# Fitting a nanobody to a nucleoside 2-deoxyribosyltransferase

An aspartate sits in a loop of the nucleoside 2-deoxyribosyltransferase from a Chloroflexota bacterium, placing a negative charge beside a nonpolar patch of valine, proline and leucine. Nearby strands add an arginine and a glutamate to the site, which a nanobody approaches with its three binding loops, CDR1, CDR2 and CDR3.

Target sequence: MKVYLAARFTRRKEMQAYAEELIALGHGVTARWVTGPPQSSHHPDQVSGHSLAYEERVSVEDLKDVADADCIICFSEQPRETNTRGGRHVEFGLAVAADKRIILVGPRENVFHFLPVVENFRDWAALRKLLGAERAAAR

Starting nanobody: QVQLVESGGGLVQPRGSLRLSCAASGFTFPITRMSWYRQAPGKEREMVSTIRFILGIINYSDSVKGRFTISRDNAKNTVYLHMNSLKPEDTAVYYCNAKYRGVNPWGQGTQVTVSS

The two are predicted to dock like this:
Amino acid sequence: MKVYLAARFTRRKEMQAYAEELIALGHGVTARWVTGPPQSSHHPDQVSGHSLAYEERVSVEDLKDVADADCIICFSEQPRETNTRGGRHVEFGLAVAADKRIILVGPRENVFHFLPVVENFRDWAALRKLLGAERAAAR
Amino acid sequence: QVQLVESGGGLVQPRGSLRLSCAASGFTFPITRMSWYRQAPGKEREMVSTIRFILGIINYSDSVKGRFTISRDNAKNTVYLHMNSLKPEDTAVYYCNAKYRGVNPWGQGTQVTVSS
Repeated sequence: MKVYLAARFTRRKEMQAYAEELIALGHGVTARWVTGPPQSSHHPDQVSGHSLAYEERVSVEDLKDVADADCIICFSEQPRETNTRGGRHVEFGLAVAADKRIILVGPRENVFHFLPVVENFRDWAALRKLLGAERAAAR
Repeated sequence: QVQLVESGGGLVQPRGSLRLSCAASGFTFPITRMSWYRQAPGKEREMVSTIRFILGIINYSDSVKGRFTISRDNAKNTVYLHMNSLKPEDTAVYYCNAKYRGVNPWGQGTQVTVSS
């Protein structure tokens, strides 16, 4: 599968580790916000990224990366978390609308996470176990 | 493992009608999309119709719009293709395809022949 990882940006290093595990299982990762340039070299995250050209570029890239994926894995936060920007929810909605495979890791944050097509897992370890079993069955 | 079984193909006269069925079994999670494809001799396989279950969106190829109708029977996990006003160019093997989690299984196909 080609997989898009959706999570709050502060979890980027965690997503990089998961991307490596997905690649080891024979999947592709489409999320350039995760697999892009080394984090220490160019655009420190503490710089607000206020360039309009930068924001236009990354927003288009993220949408294209979602569109290119077969599956989205969304990593949720606790419900009513007010200190999140919410881009991951837009990515979730686009993936649902495009009939992609929808995986949610963590608690259901909103009513749409209850859609019957959402595969919900408590944590990454539970999801990795499923994905490992699917690889073995695929020969 | 999801299995798809097509049925209802056969020989039919031009401007006739036919109903294809695709029965899905062996799933423990919702199927999100089912599609009909066809392949005529010497041609590439092409999309005929799709039904997307989450939003209820139905699409048809231009060549079948107004003549073919896709429908679903939730109780039997079956999708139908109602084919009306059949033409010789509709002659093909018709395949069912589904989207189920990380896989897209195919049926074995059913032959439709419209006499010229």

All structures and outcomes here are computed predictions, not measurements. Numbering runs sequentially along each chain and follows no antibody scheme. Each variant is made from and compared with the parent sequence, the best design so far.

## R52N and G102Y

In the binder's CDR2, Arg52 hydrogen-bonds to the backbone of target Ala97 and rests against target Asp99. In CDR3, Gly102 grazes target Arg101. What happens when they become asparagine and tyrosine?

Result: The variant is predicted to bind far worse, and no reliable pose emerges. Asparagine may be too short to replace arginine, or tyrosine too bulky, but their effects cannot be separated.

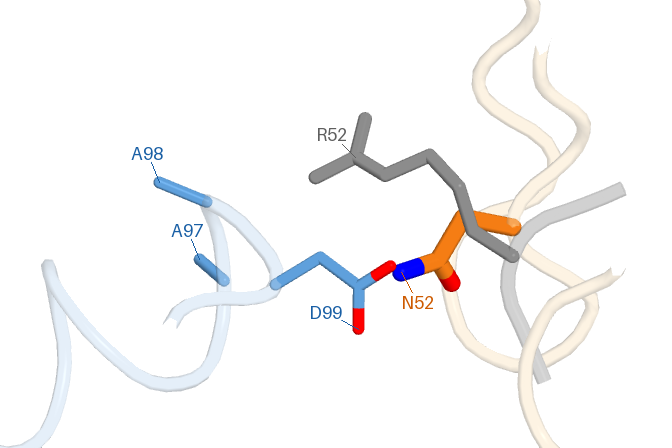
R52N near target Ala97, Ala98 and Asp99, with the old side chain gray, the new one orange and target residues blue. Here and below, any dashes link polar atoms that lie close in one sampled model; the description keeps to bonds found in a majority of the models.

## F29G and R52N

Phe29, in the binder's CDR1, lies across target Val117, Val118 and Glu119. How does removing its ring combine with the same asparagine in place of Arg52?

Result: This pair comes out far behind in the prediction, with no dependable placement on the target. Losing nonpolar contact and a backbone hydrogen bond together is a plausible cause.

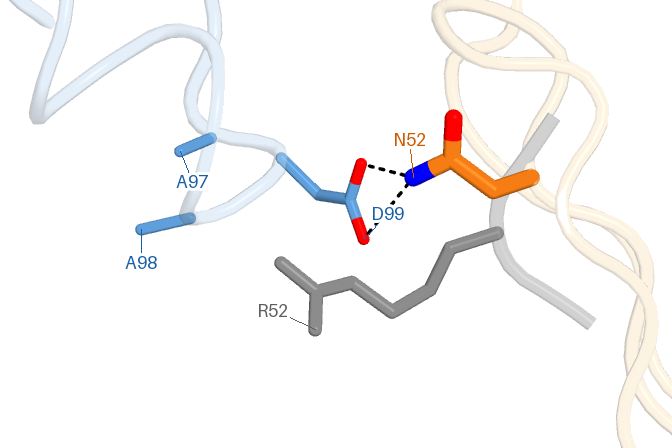
R52N beside target Ala97, Ala98 and Asp99.

## F29W and G102Y

Tryptophan replaces binder Phe29 over target Val117 to Glu119, while tyrosine replaces binder Gly102 near target Arg101. Does more aromatic surface help?

Result: The substitutions are predicted to weaken binding. Trp29 meets the same target residues as phenylalanine, and Tyr102 leans on target Arg101 and Glu134, so the contacts do not explain the loss.

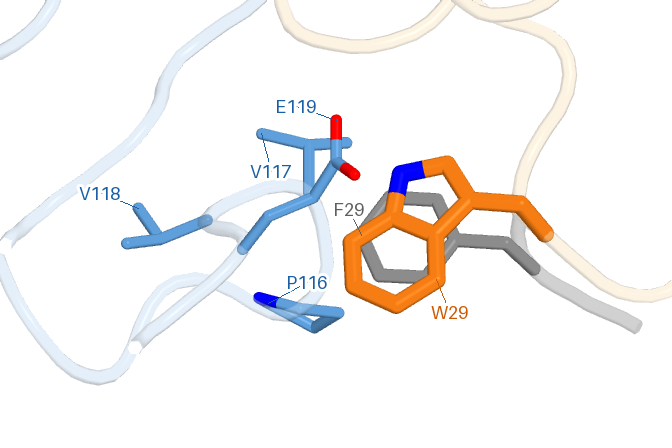
F29W with target Pro116, Val117, Val118 and Glu119.

## R101Q

The binder has its own Arg101, in CDR3. It lies against target Glu119 and forms a salt bridge with it, but also sits near the like charge of target Arg101. Is neutral glutamine a good trade?

Result: Glutamine is predicted to diminish binding sharply, leaving the pose uncertain. The salt bridge probably outweighs any repulsion between the arginines.

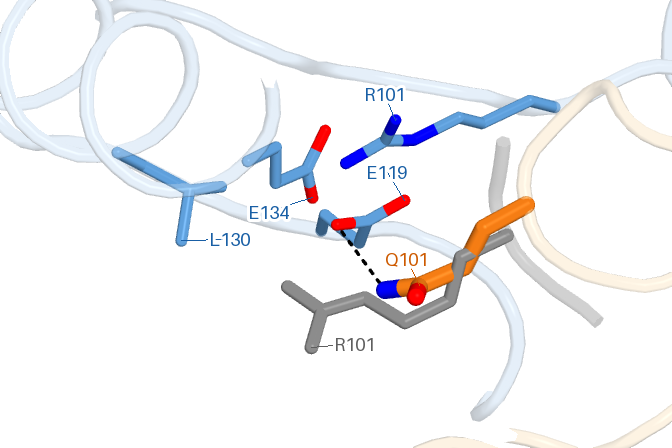
Binder R101Q among target Arg101, Glu119, Leu130 and Glu134.

## T32N and G102A

Binder Thr32, in CDR1, rests on target Val117, and binder Gly102 just reaches target Arg101. What do asparagine and alanine do in their places?

Result: The variant is predicted to bind better and becomes the parent sequence. Asn32 brushes target Asp99, Lys100 and Val117, while Ala102 lightly meets target Arg101 and Glu134. Such faint contacts explain little. The amide may suit the polar target loop, or alanine may steady CDR3, but neither substitution is tested alone.

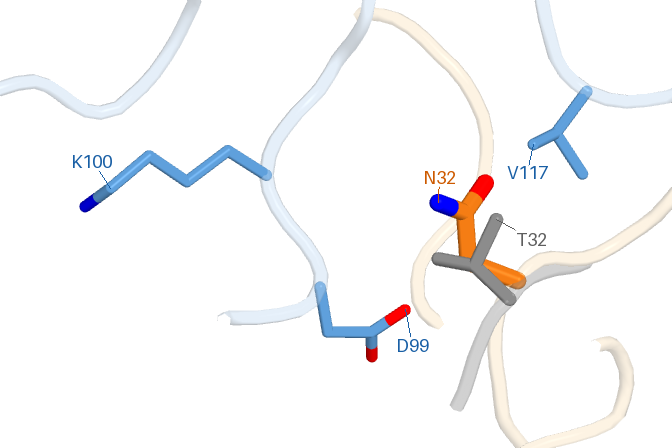
T32N with target Asp99, Lys100 and Val117.

## R101N

In the new parent sequence, binder Arg101 still pairs with target Glu119 near target Arg101. How does asparagine, a shorter amide than glutamine, fare?

Result: It comes out far behind in the prediction and yields no trustworthy pose. Asparagine likely lacks both the reach and the charge to engage the glutamate.

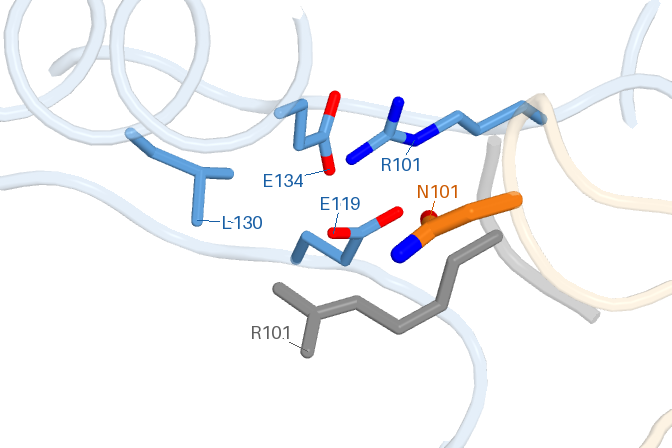
Binder R101N, overlaid on the earlier design's pose, near target Arg101, Glu119 and Glu134.

## P30T

Binder Pro30, in CDR1, sits against target Pro116. Does threonine, which can donate hydrogen bonds, change the outlook?

Result: Predicted binding is about the same, and the parent sequence keeps proline. Thr30 contacts target Pro116 and Val117 and hydrogen-bonds to the Pro116 backbone, while binder Arg52 gains a bond to the backbone of target Val96. These bonds may only repay the cost of taking polar groups out of water.

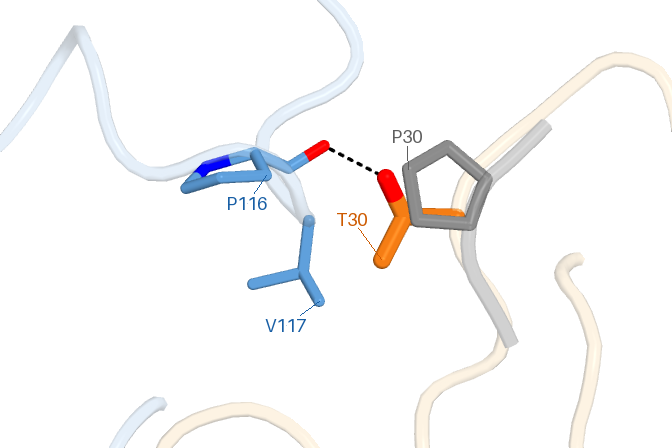
P30T beside target Pro116 and Val117.

## R52N and I54F

In the binder's CDR2, Arg52 meets target Ala97 and Asp99, and Ile54 touches target Val117. What if the first shrinks to asparagine while the second grows to phenylalanine?

Result: Together they are predicted to weaken binding greatly, and the pose is unresolved. Every variant carrying R52N has lost its pose, which casts suspicion on that substitution, although it never appears alone.

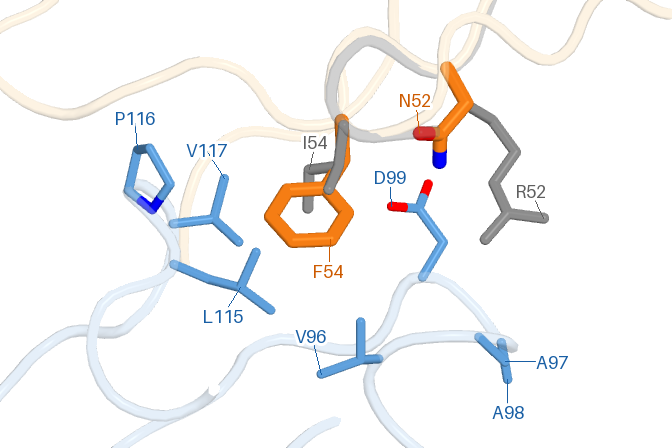
R52N and I54F, overlaid on the earlier design's pose, with target Val96 to Asp99 and Leu115 to Val117.

## P30F

Binder Pro30, still against target Pro116, now becomes phenylalanine. How does a large nonpolar ring fare here?

Result: Phenylalanine is predicted to strengthen binding and joins the parent sequence. It lies against target Pro116 and Val117. Threonine reaches both without a gain, so the benefit probably comes from covering them with a broader hydrophobic surface.

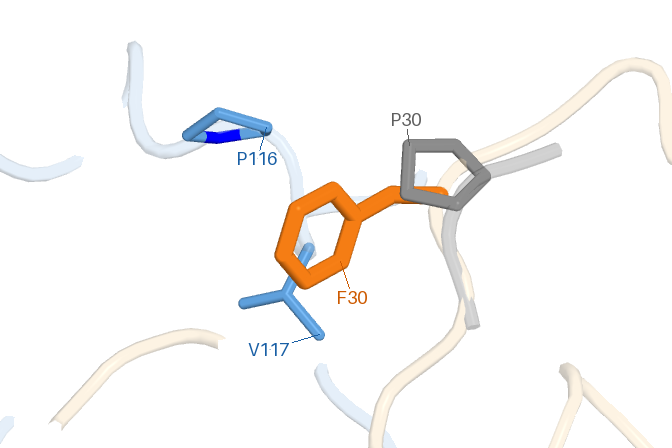
P30F beside target Pro116 and Val117.

## R101Y

Tyrosine replaces binder Arg101, the salt-bridge partner of target Glu119. Can a long aromatic side chain with a hydroxyl tip fill that role?

Result: The variant is predicted to bind far worse and cannot be placed with confidence. Like glutamine and asparagine, tyrosine is neutral, which again points to the missing charge.

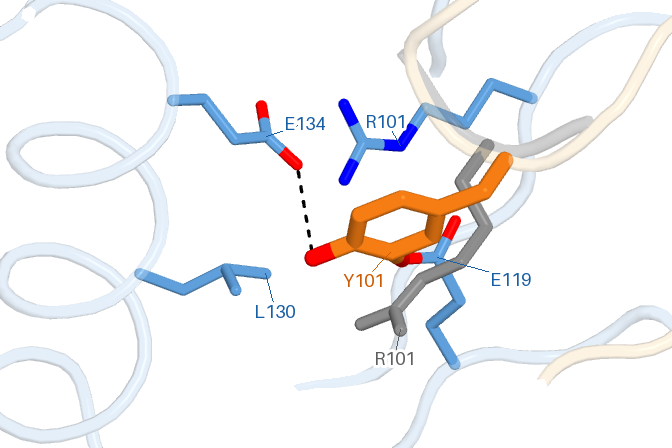
Binder R101Y among target Arg101, Glu119, Leu130 and Glu134.

## I54W

Binder Ile54 touches target Val117 in the nonpolar patch. What does the much larger tryptophan do there?

Result: It is predicted to diminish binding greatly, even though Trp54 reaches target Val96 and Leu115 as well as Val117. The contacts alone do not account for this. Its bulk may disturb how neighboring binder residues sit.

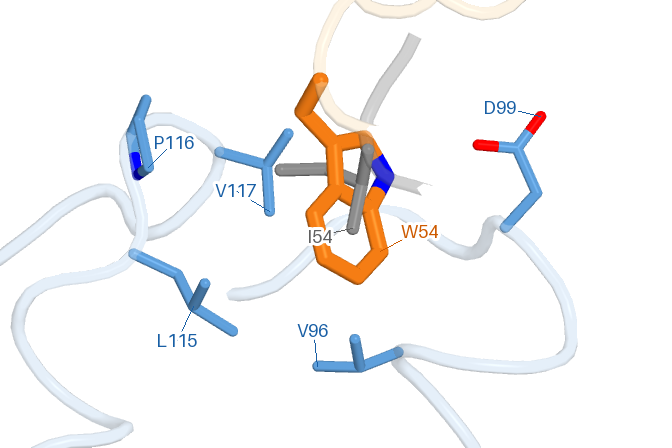
I54W with target Val96, Asp99, Leu115, Pro116 and Val117.

## F29P

Binder Phe29 spans target Val117, Val118 and Glu119. Does proline, also nonpolar but compact and rigid, suit this spot?

Result: Proline comes out far behind in the prediction. It only skims target Pro116, while binder Arg101 now presses against target Arg101. Losing the aromatic contact is a likely cause, and proline may also reshape CDR1.

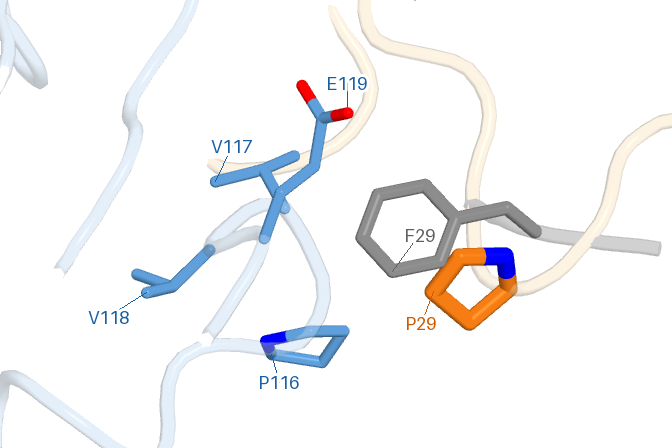
F29P with target Pro116, Val117, Val118 and Glu119.

## R33K and R101K

In the current parent sequence, Arg33 of CDR1 forms a salt bridge with target Asp99, as binder Arg101 does with target Glu119. Can lysines, with the same charge, stand in for both?

Result: This variant is predicted to bind worse. Lys33 hardly reaches target Asp99, and Lys101 touches target Glu119 without a salt bridge. Geometry seems to matter along with charge, though either substitution could be responsible.

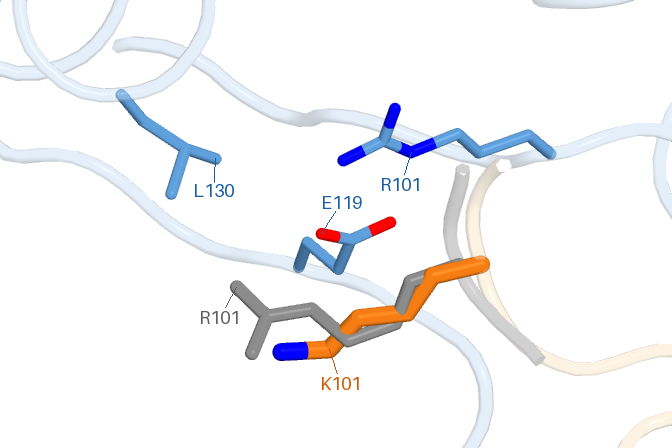
Binder R101K near target Arg101, Glu119 and Leu130.

## R52E

Binder Arg52 bonds to the backbone of target Ala97 and lies alongside target Asp99. What follows when glutamate reverses its charge?

Result: The substitution is predicted to weaken binding severely, with no credible pose. Glutamate cannot donate a hydrogen bond to a backbone carbonyl, and the target aspartate probably repels it.

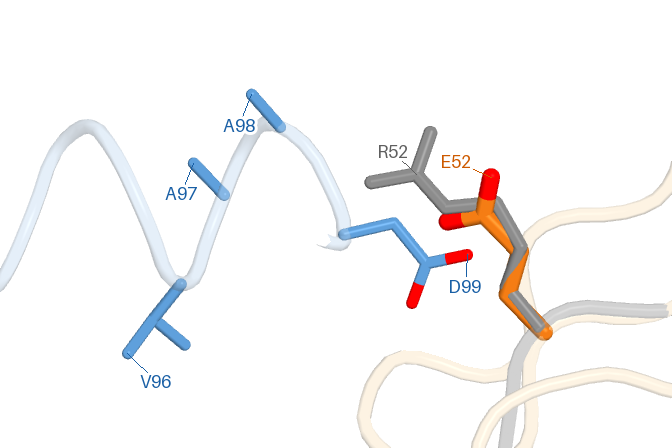
R52E, overlaid on the earlier design's pose, near target Val96, Ala97, Ala98 and Asp99.

## R33S

Binder Arg33 has a salt bridge to target Asp99. How does small, uncharged serine compare?

Result: Serine is predicted to boost binding and is carried forward. It hydrogen-bonds to target Asp99, and binder Ile54 gains contact with target Pro116. The smaller side chain may let the loops settle closer while still giving the aspartate a partner.

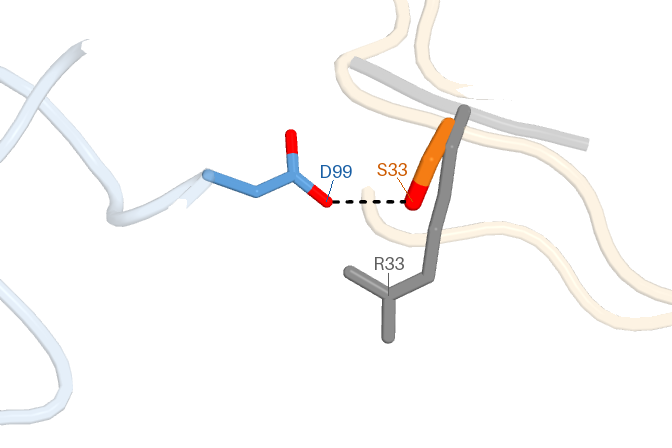
R33S beside target Asp99.

## The final design: P30F, T32N, R33S and G102A

The best design overall carries these four substitutions. It is predicted to bind far better than the starting nanobody, with a confidently modelled interface.

Final sequence: QVQLVESGGGLVQPRGSLRLSCAASGFTFFINSMSWYRQAPGKEREMVSTIRFILGIINYSDSVKGRFTISRDNAKNTVYLHMNSLKPEDTAVYYCNAKYRAVNPWGQGTQVTVSS

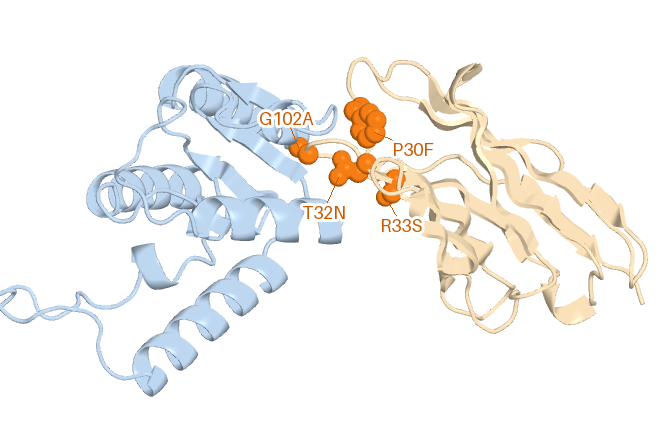
The final complex, with the target pale blue, the binder pale orange and side chains that differ from the start as orange spheres.

## What this target wants from a binder

The predictions favor arginine at binder positions 52 and 101. The first reaches the backbone of target Ala97 beside Asp99, and the second pairs with target Glu119. Every variant replacing either falls behind, so avoid an acid at 52 and neutral residues at 101, and do not assume lysine is equivalent.

Over the target's stretch from Leu115 to Glu119, they favor hydrophobic side chains of fitting size: phenylalanine at binder positions 29 and 30, and isoleucine at 54. Avoid proline at 29 and tryptophan at 54.

At the target loop, they favor small polar residues. In the final model, binder Ser33 hydrogen-bonds to target Asp99, which also forms a salt bridge with binder Lys99, a position never varied. Binder Asn32 bonds to the backbone of target Lys100, and binder Ala102 rests on target Glu134, though the predicted benefit of those two is known only as a pair.